# Side-chain changes in a minibinder against a Stenotrophomonas DUF4145 protein

A phenylalanine on one helix of the target, a DUF4145 domain-containing protein from Stenotrophomonas, presented its aromatic ring to the first helix of an 88-residue minibinder. The binder's third helix lay across a neighboring surface, and its second helix contributed charged side chains. All structures and binding effects described here were computed, and none was measured.

Target sequence: MRLSKLDIAIGHLEAACALYLAGHHPATVVLLAGTAEDMLRALPPANDTPTIGEHMLQVARQMSARQDLVYRDIKEDMVGLRNAVKHATREGEHHVDLFPVDEHRYLLGALLNAFRCGAHFSAAMTEAYVRIADAEG

Starting binder sequence: STEILKEAVEYFAEGNYLFAQGEDSDEADEEIISLLSQALPLFEEIRARRIEASGDYDSKSARFIAQHIVKSLWMIKYSQSRIEARAQ

Predicted complex (target, then binder):
């Protein structure tokens, strides 16, 4: 069986979402979601148009008359959430500290990259995304 | 509510998926517009509720939803432009 890197990453992410929704194995959720995020981040975006930037914000404001939209409303990168991942893979430590928020940060990072790559969202991915977005809001 | 957000995300994710497939046809672009036009008012309602609850237009909670609004509007505009270009 031949699988694309995208298919493999989405398989990991879907499994992580299913485990998260079931409330099982948070260390496994973090491992799978983190792996999926790393793989997806390395893939090109699904389209070759400019990413979200000032141009897209200007267009959105013009089309919607929503002048209250600001530049950070178009940021795709959640850099701060990624920094919590590094200590889980540190060489020289035989234990990993996993906090409840780590599942959300890893899953959200992977799910946002799945959108960037144009992946189809399964029901598990959609439900996990909704739960995280509702909880973190 | 969670149900409104779920419905919005379902429309958004399918619209985003079709947009990423890049099929060059009026039928594909019209479907993208239809899905995202259905997601958009749901995201707007959620954003409005989050702003009201926090009293802050710039809260992280409201800003996260606004990102989906901006992305939806961009994809709608791009798809509309493709339809118009083919008509000329």
């Amino acid at each position: 069986m031949r699988l694309s890197k995208l298919d493999i990453a989405i398989g990991h992410l879907e499994a992580a979402c299913a485990l998260y929704l079931a409330g099982h194995h948070p260390a496994t959720v973090v491992l799978l979601a983190g792996t999926a995020e790393d793989m997806l981040r390395a893939l090109p975006p699904a389209n070759d148009t400019p990413t979200i930037g000032e141009h897209m914000l200007q267009v959105a404001r013009q089309m919607s008359a929503r002048q209250d939209l600001v530049y950070r409303d178009i940021k795709e990168d959640m850099v701060g959430l990624r920094n919590a991942v590094k200590h889980a893979t540190r060489e020289g430590e035989h234990h990993v500290d996993l906090f409840p928020v780590d599942e959300h940060r890893y899953l959200l990072g992977a799910l946002l990259n799945a959108f960037r790559c144009g992946a189809h969202f399964s029901a598990a991915m959609t439900e996990a995304y909704v739960r995280i977005a509702d909880a973190e809001g | 509510s969670t149900e409104i957000l779920k419905e919005a995300v379902e429309y958004f994710a399918e619209g985003n998926y079709l947009f990423a497939q890049g099929e060059d046809s009026d039928e594909a672009d019209e479907e993208i517009i239809s899905l995202l036009s259905q997601a958009l008012p749901l995201f707007e309602e959620i954003r409005a509720r989050r702003i009201e609850a926090s009293g802050d237009y710039d809260s992280k909670s409201a800003r996260f939803i606004a990102q989906h609004i901006v992305k939806s509007l961009w994809m709608i505009k791009y798809s509309q432009s493709r339809i118009e270009a083919r008509a000329q």

Each candidate was made from the working design, the best sequence up to that point, and compared with it.

## Phenylalanine 19 to glutamine

Binder Phe19, in the first helix, rested against target Asn47. Glutamine was predicted to be tolerated, without benefit, and was not adopted. Its amide added a hydrogen bond to Asn47, while contacts elsewhere were both gained and lost. Either an aromatic or a polar side chain apparently suited this target loop.

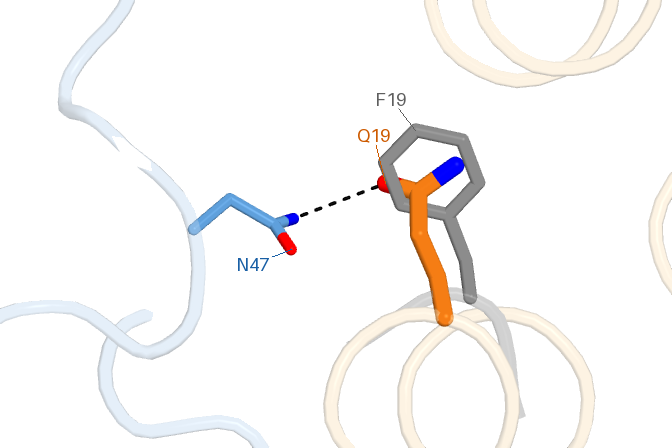
Phenylalanine 19 to glutamine, with the old side chain in gray, the new one in orange and target Asn47 in blue. Dashes in these pictures mark polar contacts in a single prediction; only those that persist from model to model count as bonds in the text.

## Glutamate 10 to methionine

Binder Glu10 only grazed target Thr126. The calculation was indifferent to methionine, so glutamate stayed. Met10 made equally marginal contact, which suggested that its hydrophobic side chain had little to bury itself against.

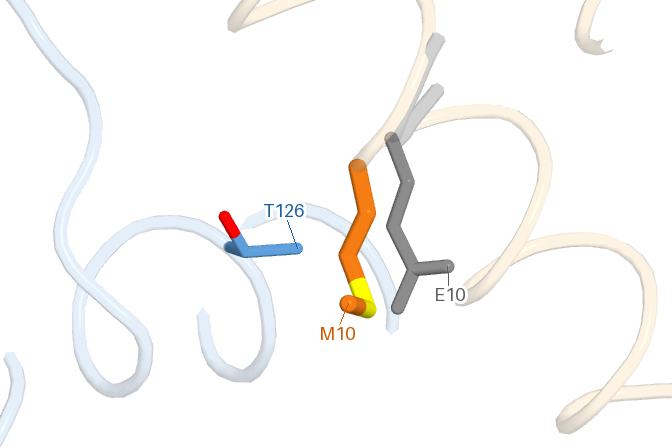
Glutamate 10 to methionine, beside target Thr126.

## Serine 1 to aspartate, tyrosine 17 to methionine and tryptophan 74 to isoleucine

Binder Ser1 had no lasting partner, Tyr17 lay against target Ala119 and His120, and Tyr17's fellow aromatic Trp74, in the third helix, met target His55 and Met56. The candidate changing all three was strongly disfavored by the calculation and was set aside. It could not be placed reliably on the target, and no single change could be blamed.

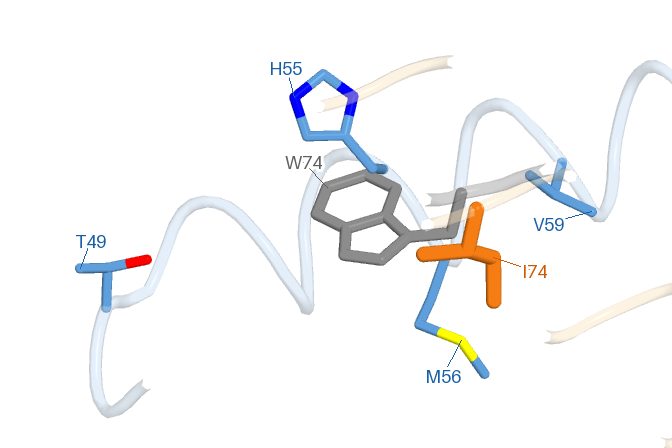
Tryptophan 74 to isoleucine, with target Thr49, His55, Met56 and Val59.

## Tyrosine 17 to glutamine

This change alone replaced the binder ring lying against target Ala119 and His120. The predicted effect was negative, and tyrosine was retained. No dependable binding arrangement emerged, perhaps because a flexible amide could not supply the broad, flat surface that the ring offered the target loop.

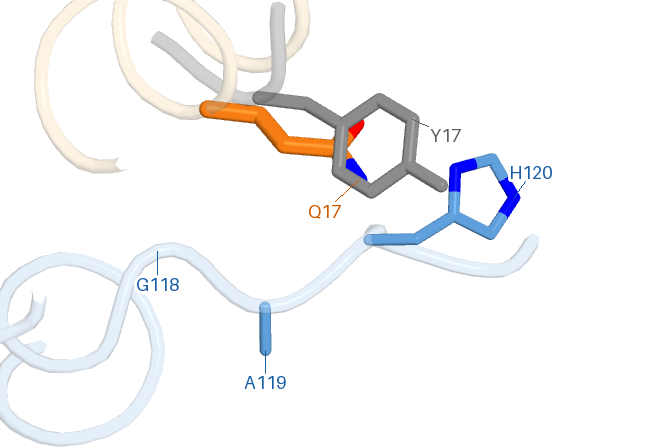
Tyrosine 17 to glutamine, near target Gly118, Ala119 and His120.

## Valine 9 to isoleucine

Binder Val9, in the first helix, sat against target Tyr129 and Val130. Isoleucine outperformed it in silico and entered the working design. The partners stayed the same, so the extra carbon probably filled this hydrophobic patch more completely while preserving valine's branched shape.

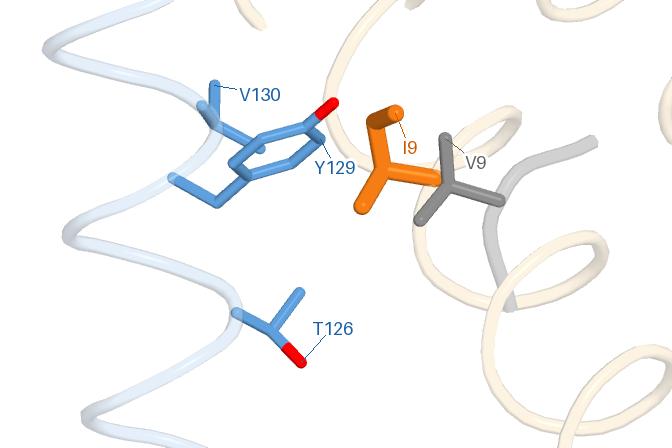
Valine 9 to isoleucine, with target Thr126, Tyr129 and Val130.

## Tyrosine 17 to glutamate, glutamine 67 to methionine and tryptophan 74 to alanine

In the working design, Tyr17 met target Ala119 and His120, binder Gln67 hydrogen-bonded to the backbone of target Asp77, and binder Trp74 touched target Ile52 and Met56. Together, the replacements were predicted to be severely damaging, and the combination was dropped. The binder's placement became uncertain. Losing Tyr17 was a plausible cause, given the glutamine result, but this candidate did not isolate it.

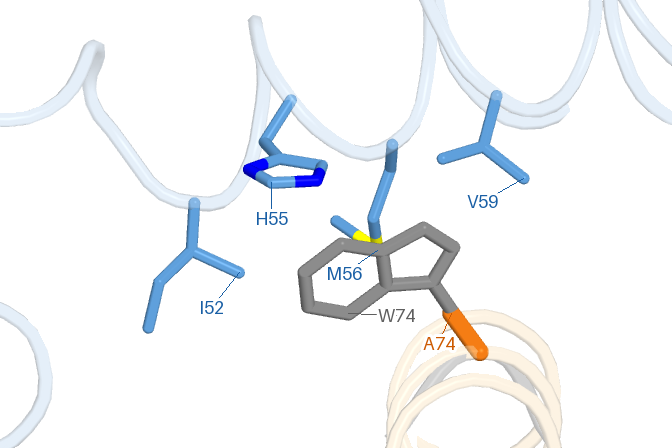
Tryptophan 74 to alanine, with the variant laid onto the earlier design's pose near target Ile52, His55, Met56 and Val59.

## Tryptophan 74 to alanine

Binder Trp74, lying against target Ile52 and Met56, was next changed by itself. Alanine was strongly favored by the calculation and was carried forward.

The binder shifted, bringing Ala74 against target His55 and Met56. Binder Phe19 gained a backbone hydrogen bond to target Asn47 and contact with target Ile52, while binder Arg47 settled against target Asp68. The bulky indole had probably prevented this seating. The preceding candidate had thus hidden a favorable change within an unfavorable combination.

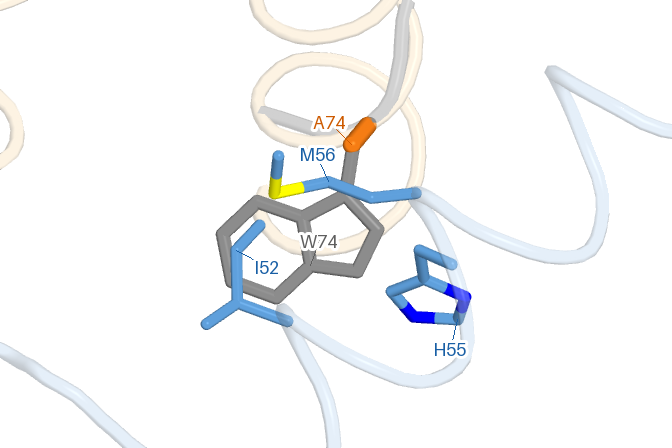
Tryptophan 74 to alanine, with the old binder laid onto the new pose near target Ile52, His55 and Met56.

## Tyrosine 17 to serine

After the shift, binder Tyr17 still covered target Ala119 and His120. Serine was predicted to destabilize the complex greatly and was rejected. It scarcely reached the target loop from Gly118 to His120, and new salt bridges elsewhere did not compensate. As with glutamine, a polar group seemed no substitute for the ring.

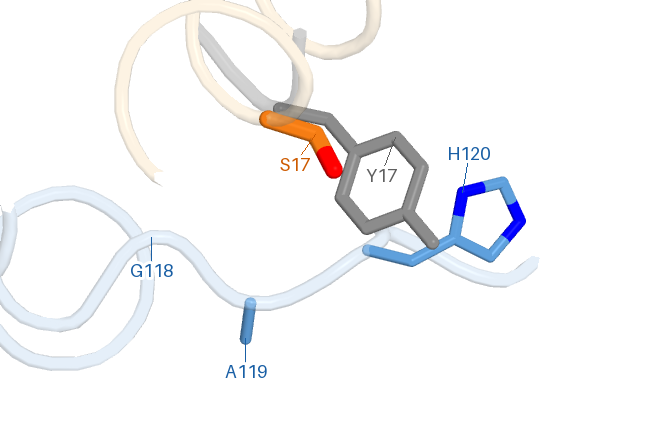
Tyrosine 17 to serine, beside target Gly118, Ala119 and His120.

## Aspartate 58 to arginine

Asp58, in a binder loop, lay near the like charge of target Asp73. Reversing its charge had an essentially neutral predicted effect, and aspartate remained. Arg58 formed a salt bridge with Asp73 and touched target Val70, but the bridge from binder Arg47 to target Asp68 disappeared. An attractive new charge pair evidently did not guarantee an overall gain.

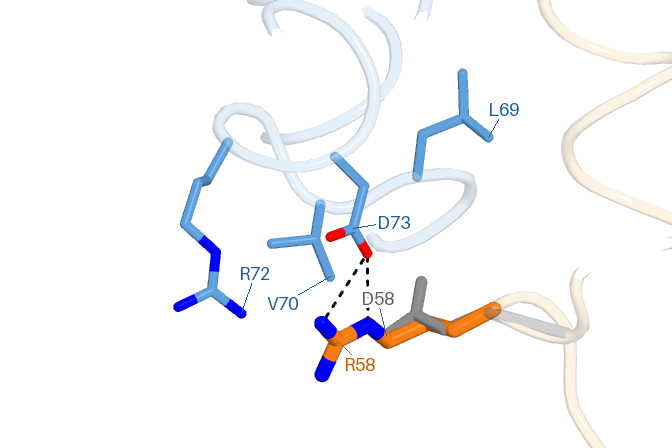
Aspartate 58 to arginine, with target Leu69, Val70, Arg72 and Asp73.

## Arginine 47 to tyrosine

From the second helix, binder Arg47 lay against target Asp68, forming a salt bridge to its side chain and a hydrogen bond to its backbone. The tyrosine candidate underperformed badly in silico and was discarded. Tyr47 merely brushed target Met63. A rigid, neutral ring presumably could not reproduce arginine's combination of reach, charge and hydrogen bonding.

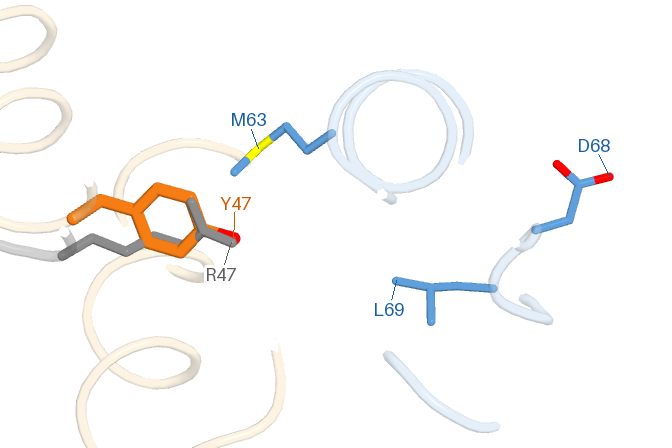
Arginine 47 to tyrosine, near target Met63, Asp68 and Leu69.

## Methionine 75 to asparagine

Binder Met75, in the third helix, made only glancing contact with target Ile52. The calculation disfavored asparagine, so methionine was kept. Asn75 touched Ile52 just as lightly, and binder Arg47 lost its salt bridge. The local contacts explained little, although asparagine's poor helix-forming tendency may have contributed.

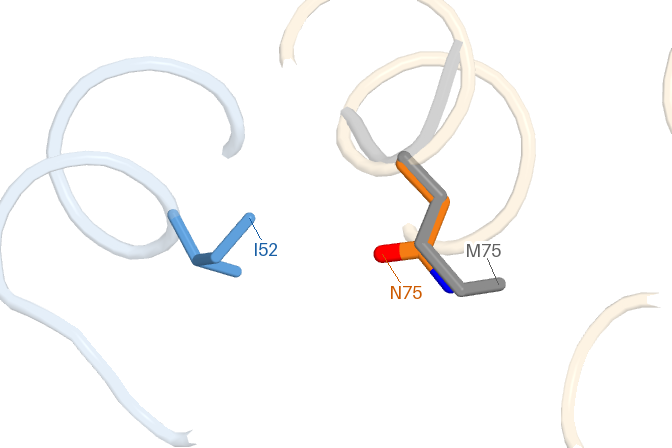
Methionine 75 to asparagine, beside target Ile52.

## Glutamate 44 to alanine

Binder Glu44, in the second helix, was just within reach of target Arg66. Alanine was predicted to be damaging and was not retained. It had no persistent target contact, and binder Arg47 lost both its packing and its salt bridge with target Asp68. Glutamate may have helped orient that arginine from one helical turn away.

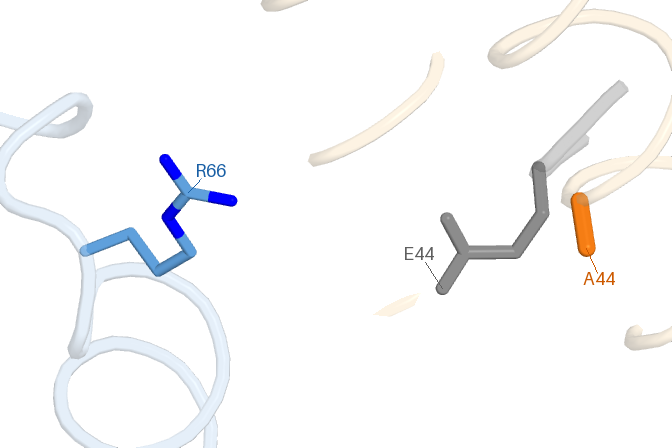
Glutamate 44 to alanine, near target Arg66.

## Glutamine 67 to asparagine

Binder Gln67 leaned on target Asp77. The shorter amide performed about equally in silico, leaving the working design unchanged. Asn67 only skimmed target Ile74 and Asp77, while binder Val70 gained contact with that isoleucine. Binder Arg47 again lost its salt bridge, suggesting that this loss alone did not decide outcomes.

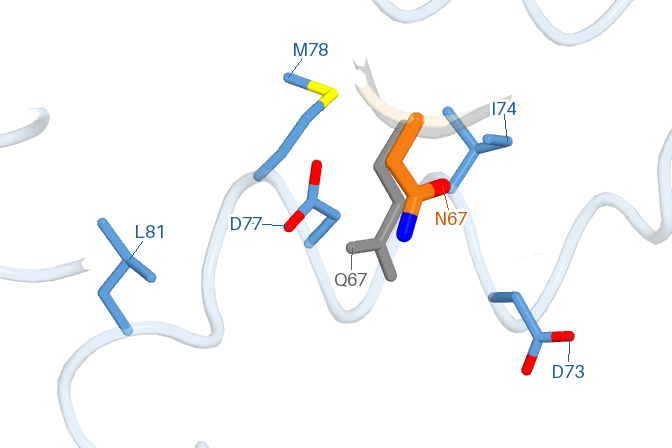
Glutamine 67 to asparagine, with target Asp73, Ile74, Asp77, Met78 and Leu81.

## Arginine 50 to glutamate

Binder Arg50, in the second helix, donated a hydrogen bond to the backbone of target Ala133. The predicted effect of glutamate was strongly negative, and arginine stayed. Glu50 found no stable partner, and binder Leu5 lost contact with target Ala133 and Asp134. A carboxylate cannot donate that bond, and it may also have been repelled by the target's acidic C-terminal region.

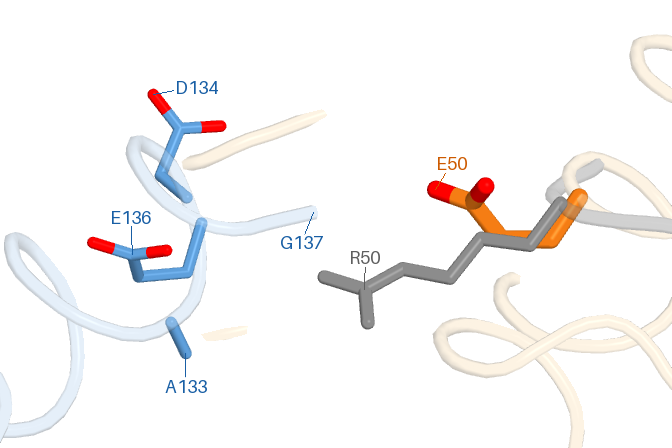
Arginine 50 to glutamate, with target Ala133, Asp134, Glu136 and Gly137.

## Glutamate 14 to aspartate, phenylalanine 64 to isoleucine and alanine 74 to methionine

Binder Glu14 grazed target His120, binder Phe64 nestled among target Leu108, Tyr129 and Ala133, and binder Ala74 met target His55 and Met56. The calculation heavily disfavored the combined changes, and none was kept.

Asp14 made no lasting contact, and Ile64 hardly reached target Leu108 and Tyr129. Met74 touched target Ile52 and Met56, as tryptophan had, while binder Val70 separated from target Met56 and Val59. Lost aromatic packing at position 64 and restored bulk at 74 were both plausible causes, but could not be separated.

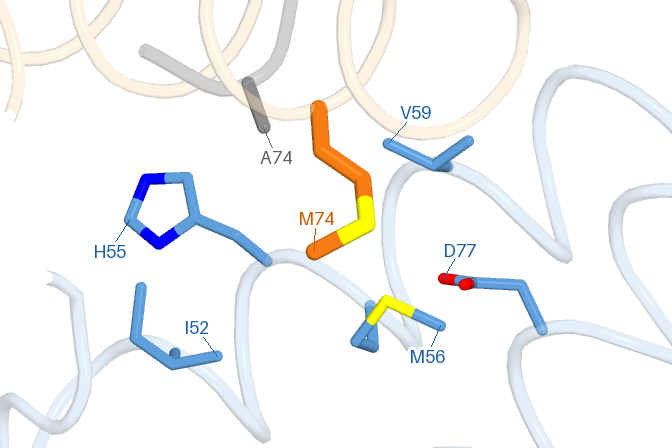
Alanine 74 to methionine, near target Ile52, His55, Met56, Val59 and Asp77.

## Phenylalanine 12 to valine

Binder Phe12 lay against target Phe115. Valine was predicted to destabilize the complex, so the ring was retained. Val12 still touched Phe115, and binder His68 gained packing against target Phe115 and Tyr129. The smaller side chain probably covered the target ring less fully.

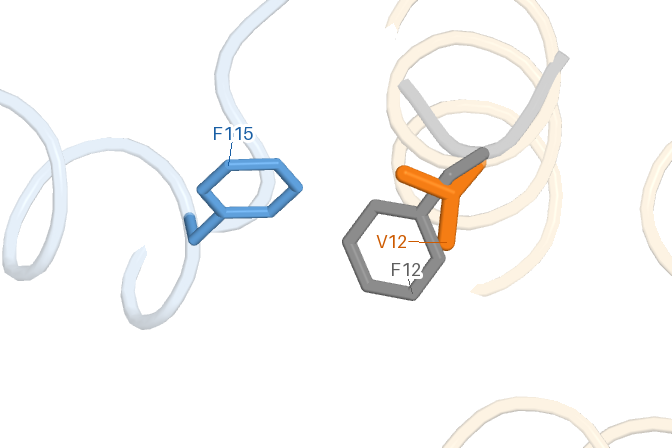
Phenylalanine 12 to valine, beside target Phe115.

## Serine 61 to aspartate

Binder Ser61, early in the third helix, touched the target's last residue, Gly137. Aspartate underperformed in silico and was not adopted. The contact persisted and so offered no explanation, though a negative charge may have been unwelcome beside the target's acidic end.

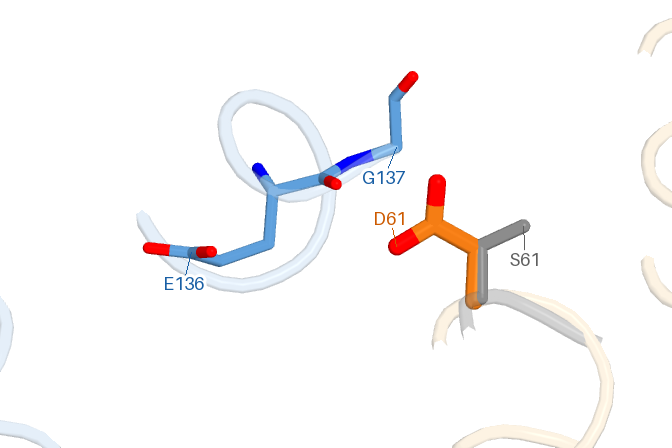
Serine 61 to aspartate, near target Glu136 and Gly137.

## Lysine 77 to glutamine

Binder Lys77 lay along target His55 and hydrogen-bonded to target Gln58. The change was predicted to be tolerated but brought no advantage, and lysine remained. Gln77 stayed against His55 and hydrogen-bonded to it instead, apparently an even exchange.

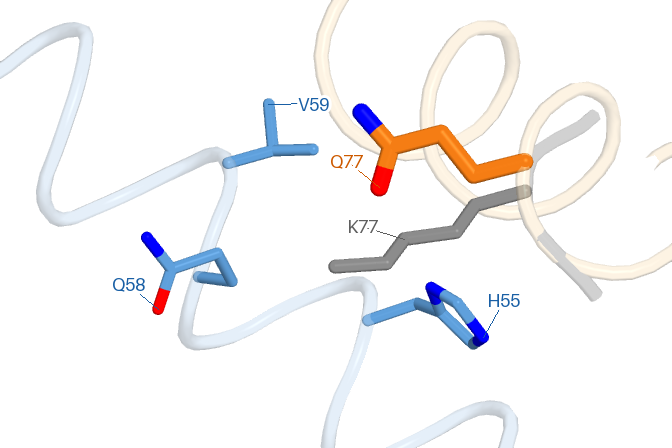
Lysine 77 to glutamine, with target His55, Gln58 and Val59.

## Threonine 2 to tyrosine, tyrosine 57 to proline and serine 81 to glutamate

Binder Thr2 hydrogen-bonded to target Asp134, Tyr57 in a binder loop touched target Asp68, and binder Ser81 had no regular partner. The three changes together were predicted to be advantageous and entered the working design.

Tyr2 spread across target Val130 and Asp134 and hydrogen-bonded to target Glu127, while Glu81 hydrogen-bonded to target His55. Pro57 made no lasting contact. Binder Arg47 lost its packing and salt bridge with target Asp68, and binder Arg50 gained contact with target Gly137. The additions may have outweighed the losses, but no individual change could be credited.

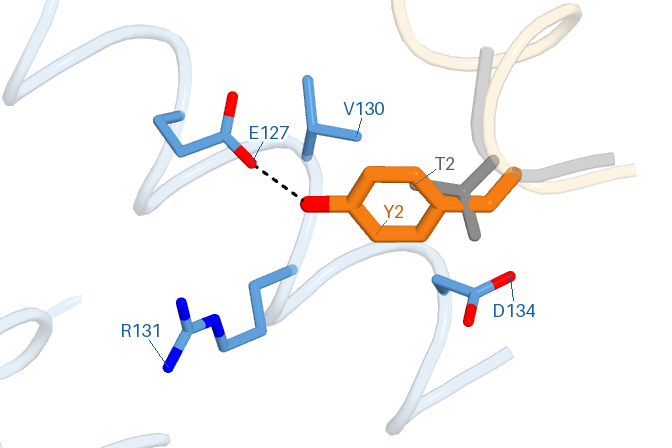
Threonine 2 to tyrosine, with target Glu127, Val130, Arg131 and Asp134.

## The resulting design and the target's preferences

This last candidate was the best overall and far outperformed the starting design in silico. It carried threonine 2 to tyrosine, valine 9 to isoleucine, tyrosine 57 to proline, tryptophan 74 to alanine and serine 81 to glutamate, and its interface was predicted with confidence.

Final binder sequence: SYEILKEAIEYFAEGNYLFAQGEDSDEADEEIISLLSQALPLFEEIRARRIEASGDPDSKSARFIAQHIVKSLAMIKYSQERIEARAQ

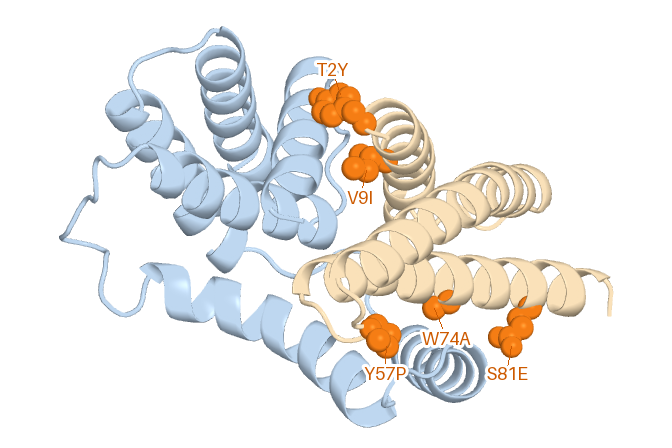
The whole final complex, with the target in pale blue, the binder in pale orange and side chains differing from the start as orange spheres.

The predictions favored substantial hydrophobic and aromatic side chains along the binder's first helix: isoleucine at 9 against target Tyr129 and Val130, phenylalanine at 12 against target Phe115, and tyrosine at 17 against target Ala119 and His120. On the third helix, they favored a small alanine at 74, facing target His55 and Met56. Binder Phe64 also filled a hydrophobic patch, although its value, like that of Tyr2, Pro57 and Glu81, was examined only in combination.

Among the binder's polar positions, the predictions favored arginine at 50 for the backbone of target Ala133, and retention of Arg47 and Glu44, even though neither held a steady target contact in the final complex. Positions 10, 19, 58, 67 and 77 each tolerated the single change tried alone. The calculations argued against smaller, nonaromatic residues at 12 and 17, bulk at 74, asparagine at 75, and acidic side chains at 50 or 61, next to the target's acidic end.